Side-chain edits in a minibinder against argininosuccinate lyase

The binder covered a largely acidic surface of argininosuccinate lyase from Paracoccaceae, formed by β-strands and a neighbouring loop. All structures and outcomes described here were computed, and no affinity was measured.

Target sequence: MIGRSAFTVVALAAMTLPALADDVTFTLSNMSSADLTEFYASPVGNDNWEENILGGGVLSAGASGEVTINGAQGCDYDLRMVFADGDVVEDSSNICDTATYTIQ

Starting binder, 85 residues: SKEERIMILLEKSISVLEEVIENEEEPNENNNKGLIVLKKMKKRILEGQFREDMFLRLFHIVRGFVKGADEELEELVEEAIEILA

Co-folded model of the target and the binder:
Amino acid sequence: MIGRSAFTVVALAAMTLPALADDVTFTLSNMSSADLTEFYASPVGNDNWEENILGGGVLSAGASGEVTINGAQGCDYDLRMVFADGDVVEDSSNICDTATYTIQ
Amino acid sequence: SKEERIMILLEKSISVLEEVIENEEEPNENNNKGLIVLKKMKKRILEGQFREDMFLRLFHIVRGFVKGADEELEELVEEAIEILA
């Protein structure tokens, strides 16, 4: 029985962020009941998904890991998560303001 | 339902933006990006992935992309934001 908010935004809203094509790193926390087998991130407005960031690895249920998006194109990203049970979940997030992205 | 109202606004917005793009003398990258986002939102509804917080964020992004493109389009996007806010 879980009553906690799933999506964590830790960055302060007043912070000014540079609009540069830099690498962005955040913690990916799988607090769901299924193993995460694929994780994709692409800029909002792009038609295609970029490479699977897990690179053939698995982020087990209950586990956390760091992910890096190389050469980020702005901060607004679409996310695609594929789980071992076949479920697919999509989301959109400001990856520059996200210290931890939590999956529930 | 709110989801049904948003789908109606998405379909109208897509139709208007497609007409805007068709009549452009030169490609407008931001209008093309706006259309991609709108179509992806529609696809997500059809796949059972309607979430108000995500859609509100995406409509704000679309509003930024299509600013100045068409008055009717901007009104449709603002209406969707108001429904979701």

In the starting model, binder helix 2 laid K33, I36 and V37 against target loop residues V44, G45 and D47, and directed K40 and R44 toward the acidic strands. The following binder loop reached target E90 and D91, while helix 3 rested on target V44, D76, D91 and S92. A script chose each edit and applied it to the template, meaning the best design so far, initially the starting binder. Edited positions always belong to the binder.

1. E to D at position 19 left the ranking essentially unchanged. Neither acid made a lasting target contact from this site in helix 1. Elsewhere, binder K40 gained a hydrogen bond to the target N46 backbone and binder Q49 settled against target V89, without evident benefit. The template was kept.

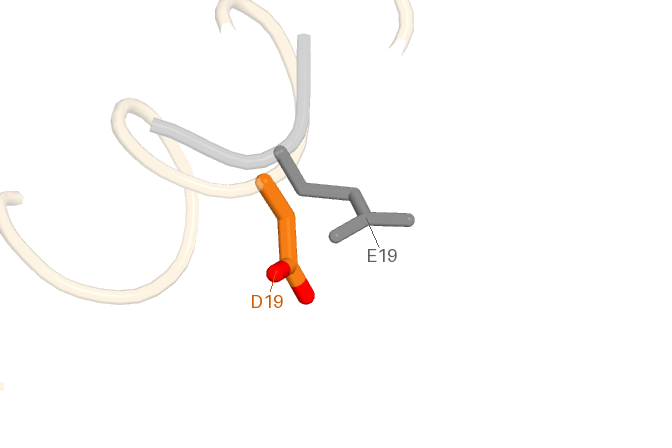
E to D at position 19, with the old side chain gray and the new one orange; target residues, blue in other close-ups, are too distant to appear. Each close-up shows one of several predicted models, with close polar atoms joined by dashes; the text counts only contacts that most of the models share.

2. Q to E at position 49 sharply decreased predicted affinity. The loop glutamine had hydrogen-bonded to the backbone of target E90, and the edited binder could not be placed reliably. Glutamate lacks the amide's hydrogen-bond donor and was probably repelled by the acidic strand.

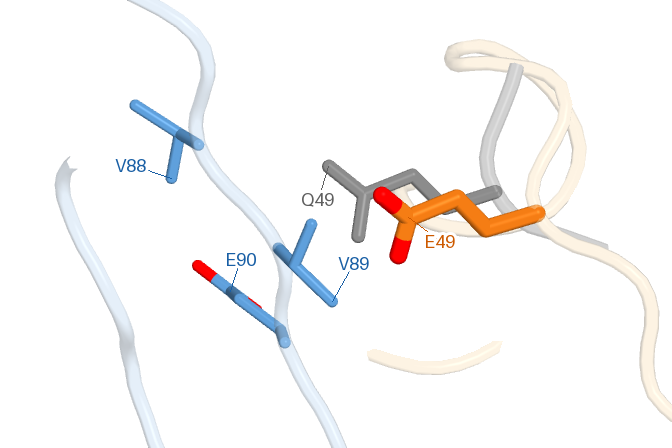
Q to E at position 49, beside target V88, V89 and E90.

3. With K to R at position 40, the design ranked higher. Arginine kept the salt bridge from helix 2 to target D78 and added hydrogen bonds to the backbone of target N46 and D47. Its broad guanidinium group can engage strand and loop together, which may have helped in this template. The edit was carried forward.

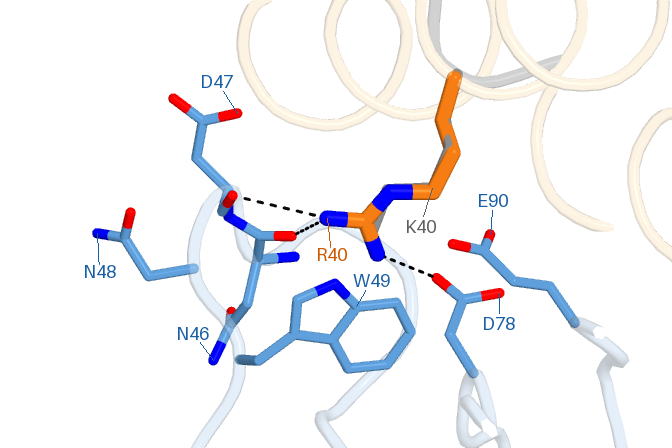
K to R at position 40, among target N46, D47, W49 and D78.

4. F to Y at position 65 had a negative predicted effect. Phenylalanine in helix 3 had only grazed target V44, whereas tyrosine hydrogen-bonded to that residue's backbone. The added bond does not explain the decline, although removing water from a hydroxyl can carry a cost.

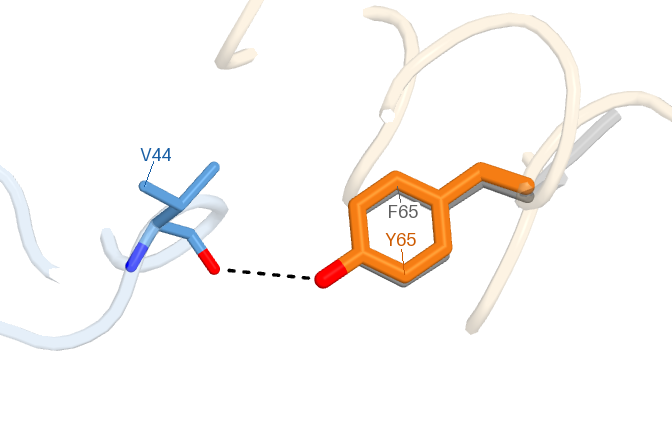
F to Y at position 65, near target V44.

5. The design with Q to N at position 49 ranked lower. In the template, glutamine hydrogen-bonded to the backbone of target V88 and E90 and lay against V89. Asparagine only brushed target E90, suggesting that the same amide on a shorter side chain could not reach the strand well.

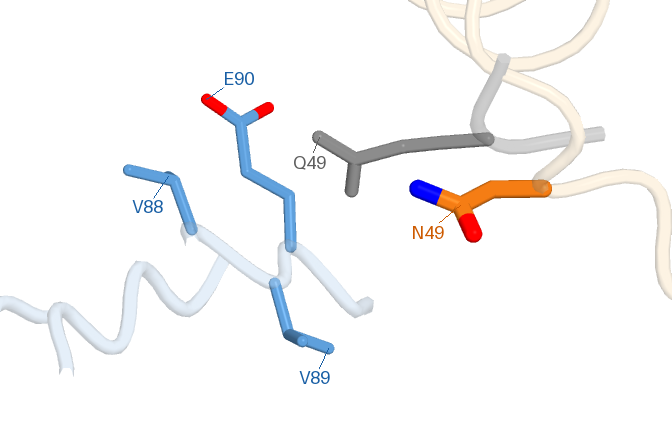
Q to N at position 49, with target V88, V89 and E90.

6. R to K at position 44 caused a large decrease in predicted affinity. From helix 2, arginine had formed salt bridges with target D78 and E90, but lysine retained only E90. Positive charge alone seemed insufficient where a guanidinium group could span the neighbouring carboxylates.

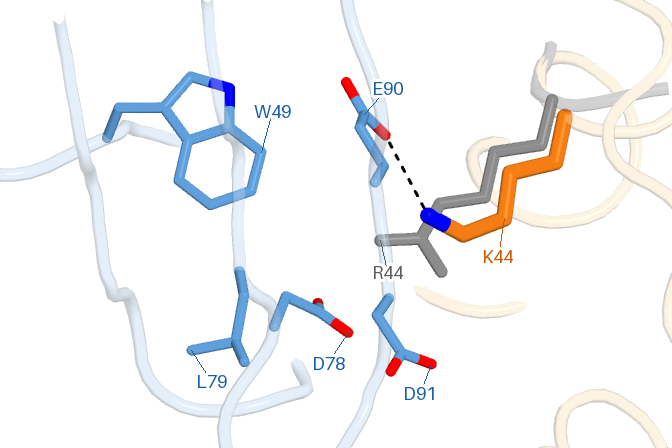
R to K at position 44, near target D78, E90 and D91.

7. For I to Q at position 36, the predicted effect was strongly negative. Glutamine still lay against target G45 and D47, as isoleucine had, but binder R40 lost its hydrogen bond to the D47 backbone. A flexible, polar side chain may have supported this junction of helix 2 and the target loop less well than a branched, nonpolar one.

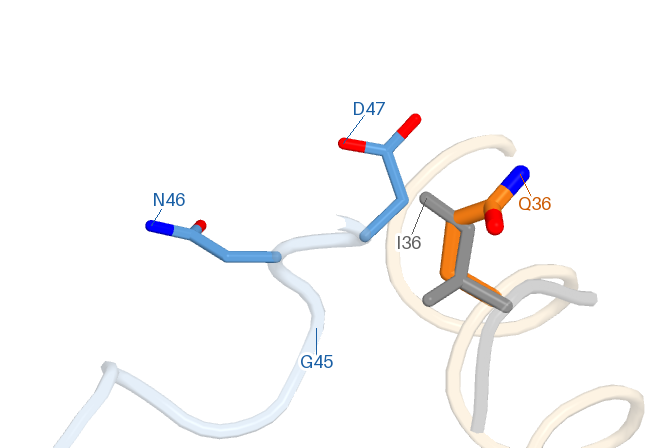
I to Q at position 36, beside target G45, N46 and D47.

8. R to N at position 40 ranked far lower than the template. Arginine had linked target D78 with the backbone of N46 and D47, and no dependable binding arrangement emerged with asparagine. The replacement probably lacked both the reach and the charge for this site.

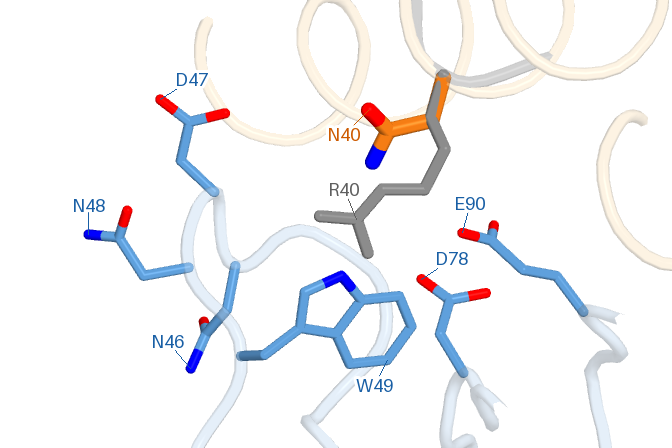
R to N at position 40, overlaid on the template pose near target N46, D47 and D78.

9. After R to E at position 44, predicted affinity decreased steeply. The binder's placement became uncertain, so no new contacts could be assigned. In the template arrangement, glutamate would face target D78 and E90, presumably turning salt bridges into repulsion.

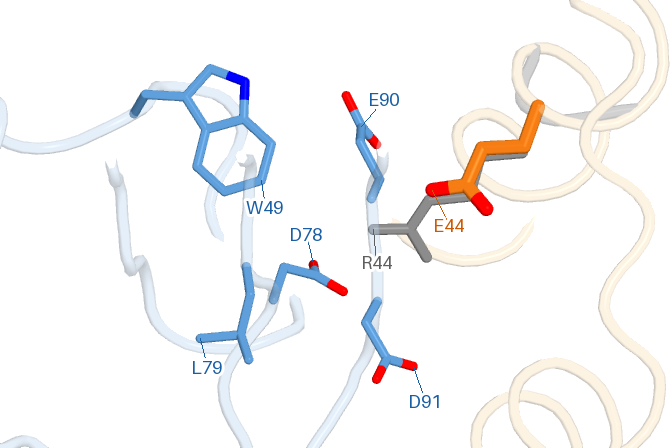
R to E at position 44, overlaid on the template pose near target D78 and E90.

10. K to D at position 33 had a strongly negative predicted effect. The helix 2 lysine had rested against target G45, and the edited complex was not modelled with confidence. Aspartate offers less aliphatic surface and adds negative charge near an acidic target, either of which could have contributed.

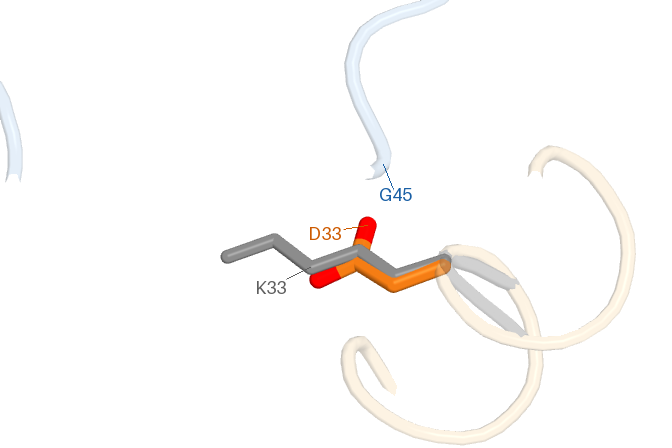
K to D at position 33, superimposed on the template pose beside target G45.

11. With R to E at position 40, the design ranked much lower. No reliable pose was found. The edit put an acid where arginine had paired with target D78 and donated hydrogen bonds to the target loop, making repulsion and lost bonding plausible causes.

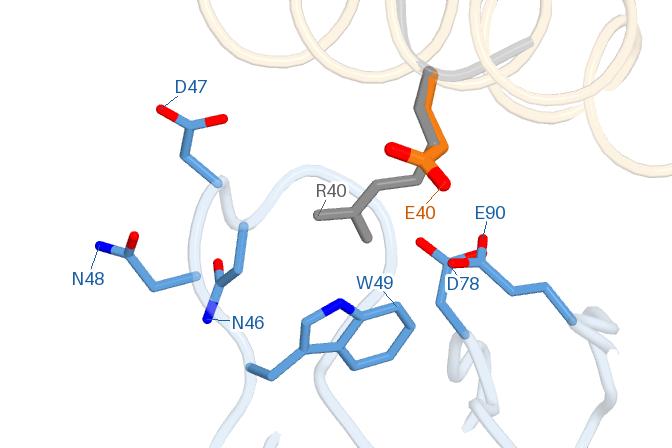
R to E at position 40, laid onto the template pose with target N46, D47 and D78.

12. R to M at position 40 greatly decreased predicted affinity. Methionine is long but cannot replace arginine's salt bridge to target D78 or its backbone hydrogen bonds, and the binding mode was again unresolved. Together with designs 8 and 11, this pointed to a need for positive charge.

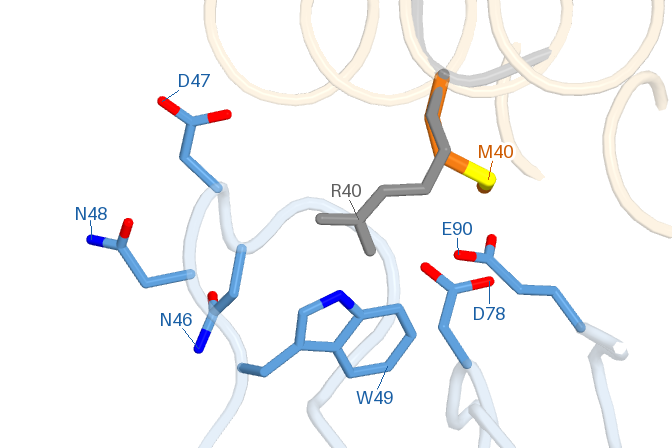
R to M at position 40, shown in the template pose with target N46, D47 and D78.

13. The predicted effect of R to Q at position 57 was large and negative. Arginine in helix 3 had made only glancing contact with target S92 and S93, yet the edited binder could not be positioned confidently. Those contacts do not explain the result; weaker long-range attraction to the acidic surface is one possibility.

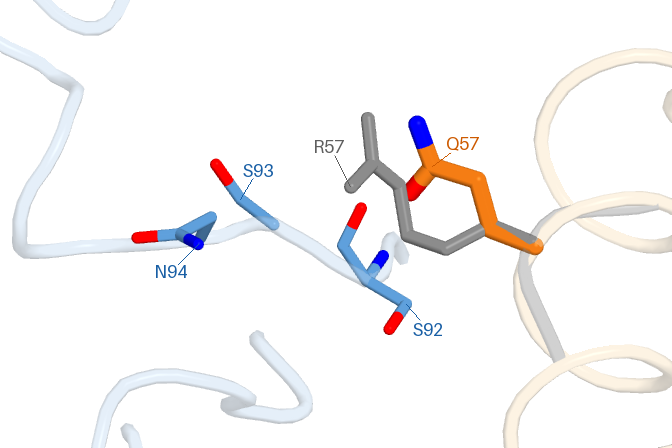
R to Q at position 57, overlaid on the template pose near target S92, S93 and N94.

14. V to H at position 37 ranked far lower. The binder's valine had sat against target V44, a compact hydrophobic contact, and histidine yielded no trustworthy pose. Its larger, more polar ring probably fitted poorly between helix 2 and the target loop.

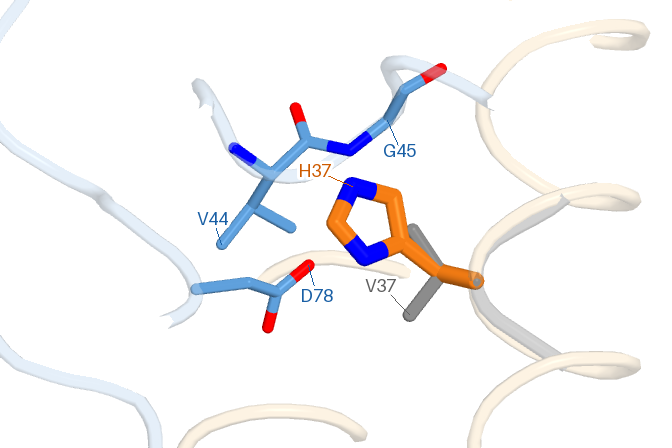
V to H at position 37, laid onto the template pose beside target V44, G45 and D78.

15. G to E at position 64 increased predicted affinity. Neither residue touched the target consistently, so direct contacts do not account for the gain. Replacing flexible glycine may have steadied helix 3. This design, carrying R40 and E64, became the template.

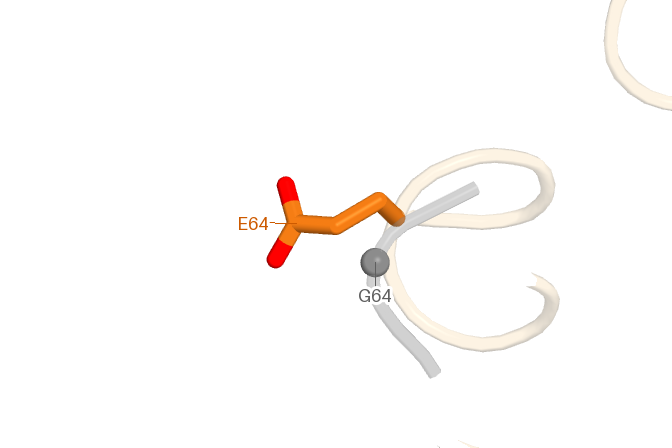
G to E at position 64, with no target residue close enough to be drawn.

16. Q to M at position 49 had a positive predicted effect. Glutamine's hydrogen bond to the target E90 backbone gave way to packing against V89 and E90, and binder R40 gained contact with target W49. Given designs 2 and 5, a long, uncharged side chain appeared to matter more than the hydrogen bond. Binder M49 joined R40 and E64 in the template.

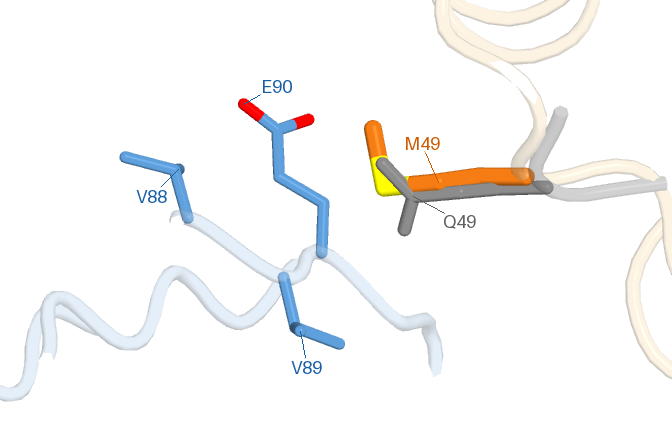
Q to M at position 49, alongside target V88, V89 and E90.

17. R to L at position 51 decreased predicted affinity. The loop arginine had formed a salt bridge with target D91, whereas leucine made no persistent contact. Binder R40 also lost its contact with target W49, and binder R44 its hydrogen bond to the D91 backbone. Binder R57 paired with D91 instead, and binder K43 no longer lay near the like charge of target R80, but these shifts apparently did not compensate.

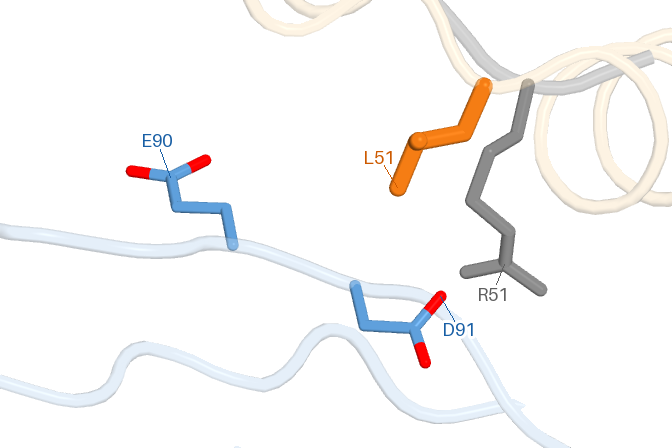
R to L at position 51, near target E90 and D91.

18. With R to K at position 40, predicted affinity stayed about the same. Lysine kept the salt bridge to target D78 but gave up the backbone bonds to target N46 and D47 and the contact with W49. In contrast to design 3, arginine offered no clear advantage, perhaps because E64 and M49 made its extra contacts less important. The template retained R40.

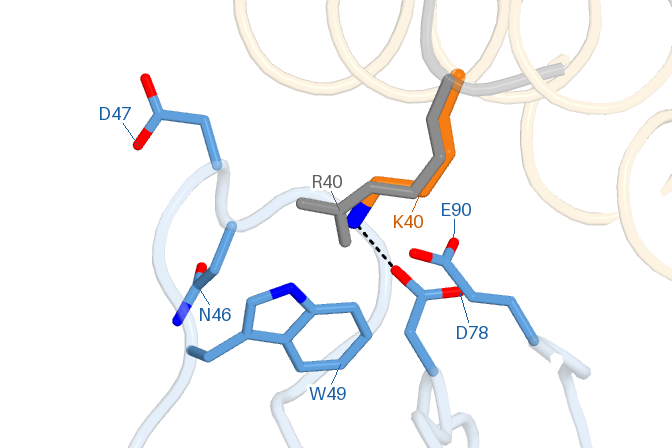
R to K at position 40, among target N46, D47, W49 and D78.

19. The design with R to H at position 44 ranked much lower. Arginine had formed salt bridges with target D78 and E90 and hydrogen bonds to S92 and the D91 backbone. Histidine merely leaned against E90, and binder R40 lost contact with target W49. A shorter, mostly neutral side chain seemed unable to sustain this network.

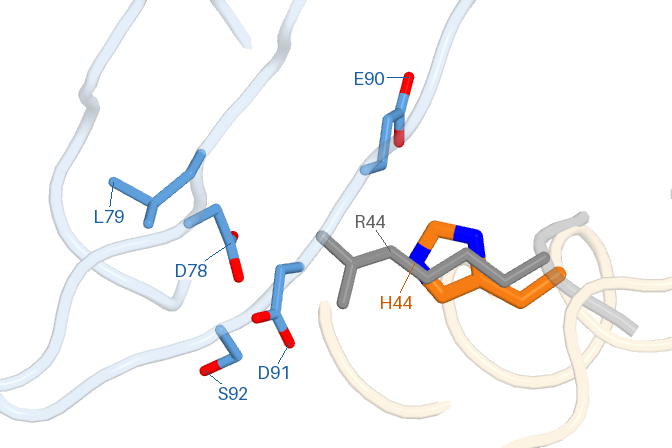
R to H at position 44, with target D78, E90, D91 and S92.

Design 16 was the best overall, combining K to R at position 40, Q to M at position 49 and G to E at position 64. It ranked far higher than the starting binder, and its interface was predicted with confidence.

Final binder sequence: SKEERIMILLEKSISVLEEVIENEEEPNENNNKGLIVLKRMKKRILEGMFREDMFLRLFHIVREFVKGADEELEELVEEAIEILA

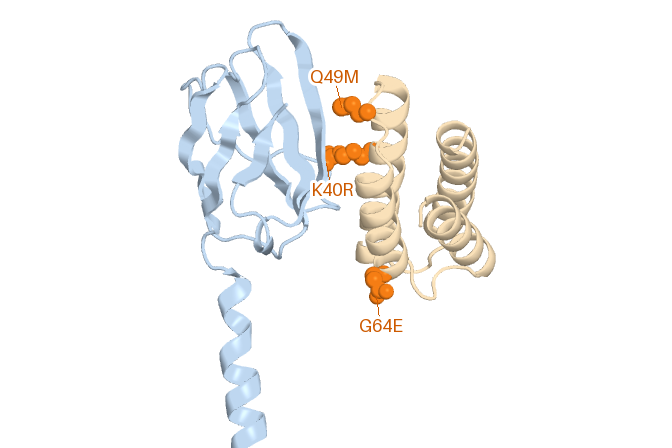
The final complex, with the target pale blue, the binder pale orange and the side chains that differ from the start as orange spheres.

The predictions favored a binder that met the target's acidic strands with positive side chains. Position 44 called for arginine spanning target D78 and E90, with even lysine ranking far lower. Position 40 needed a positive charge at target D78, where arginine was preferred to lysine in one template and matched by it in another. Arginine was also favored at position 51, opposite target D91, and at position 57 despite little direct contact.

Around these charges, the models favored branched, nonpolar residues at binder positions 36 and 37 against the target loop, lysine over aspartate at 33, and a long, neutral residue at 49, with methionine the best of those tried. Binder M54, L58 and I61 supplied further packing but were never edited. Glutamate outranked glycine at position 64, which made no steady target contact. The edits to avoid on this surface were those that introduced acids at contact sites, removed the interface's positive charges, shortened position 49, or made positions 36, 37 or 65 more polar.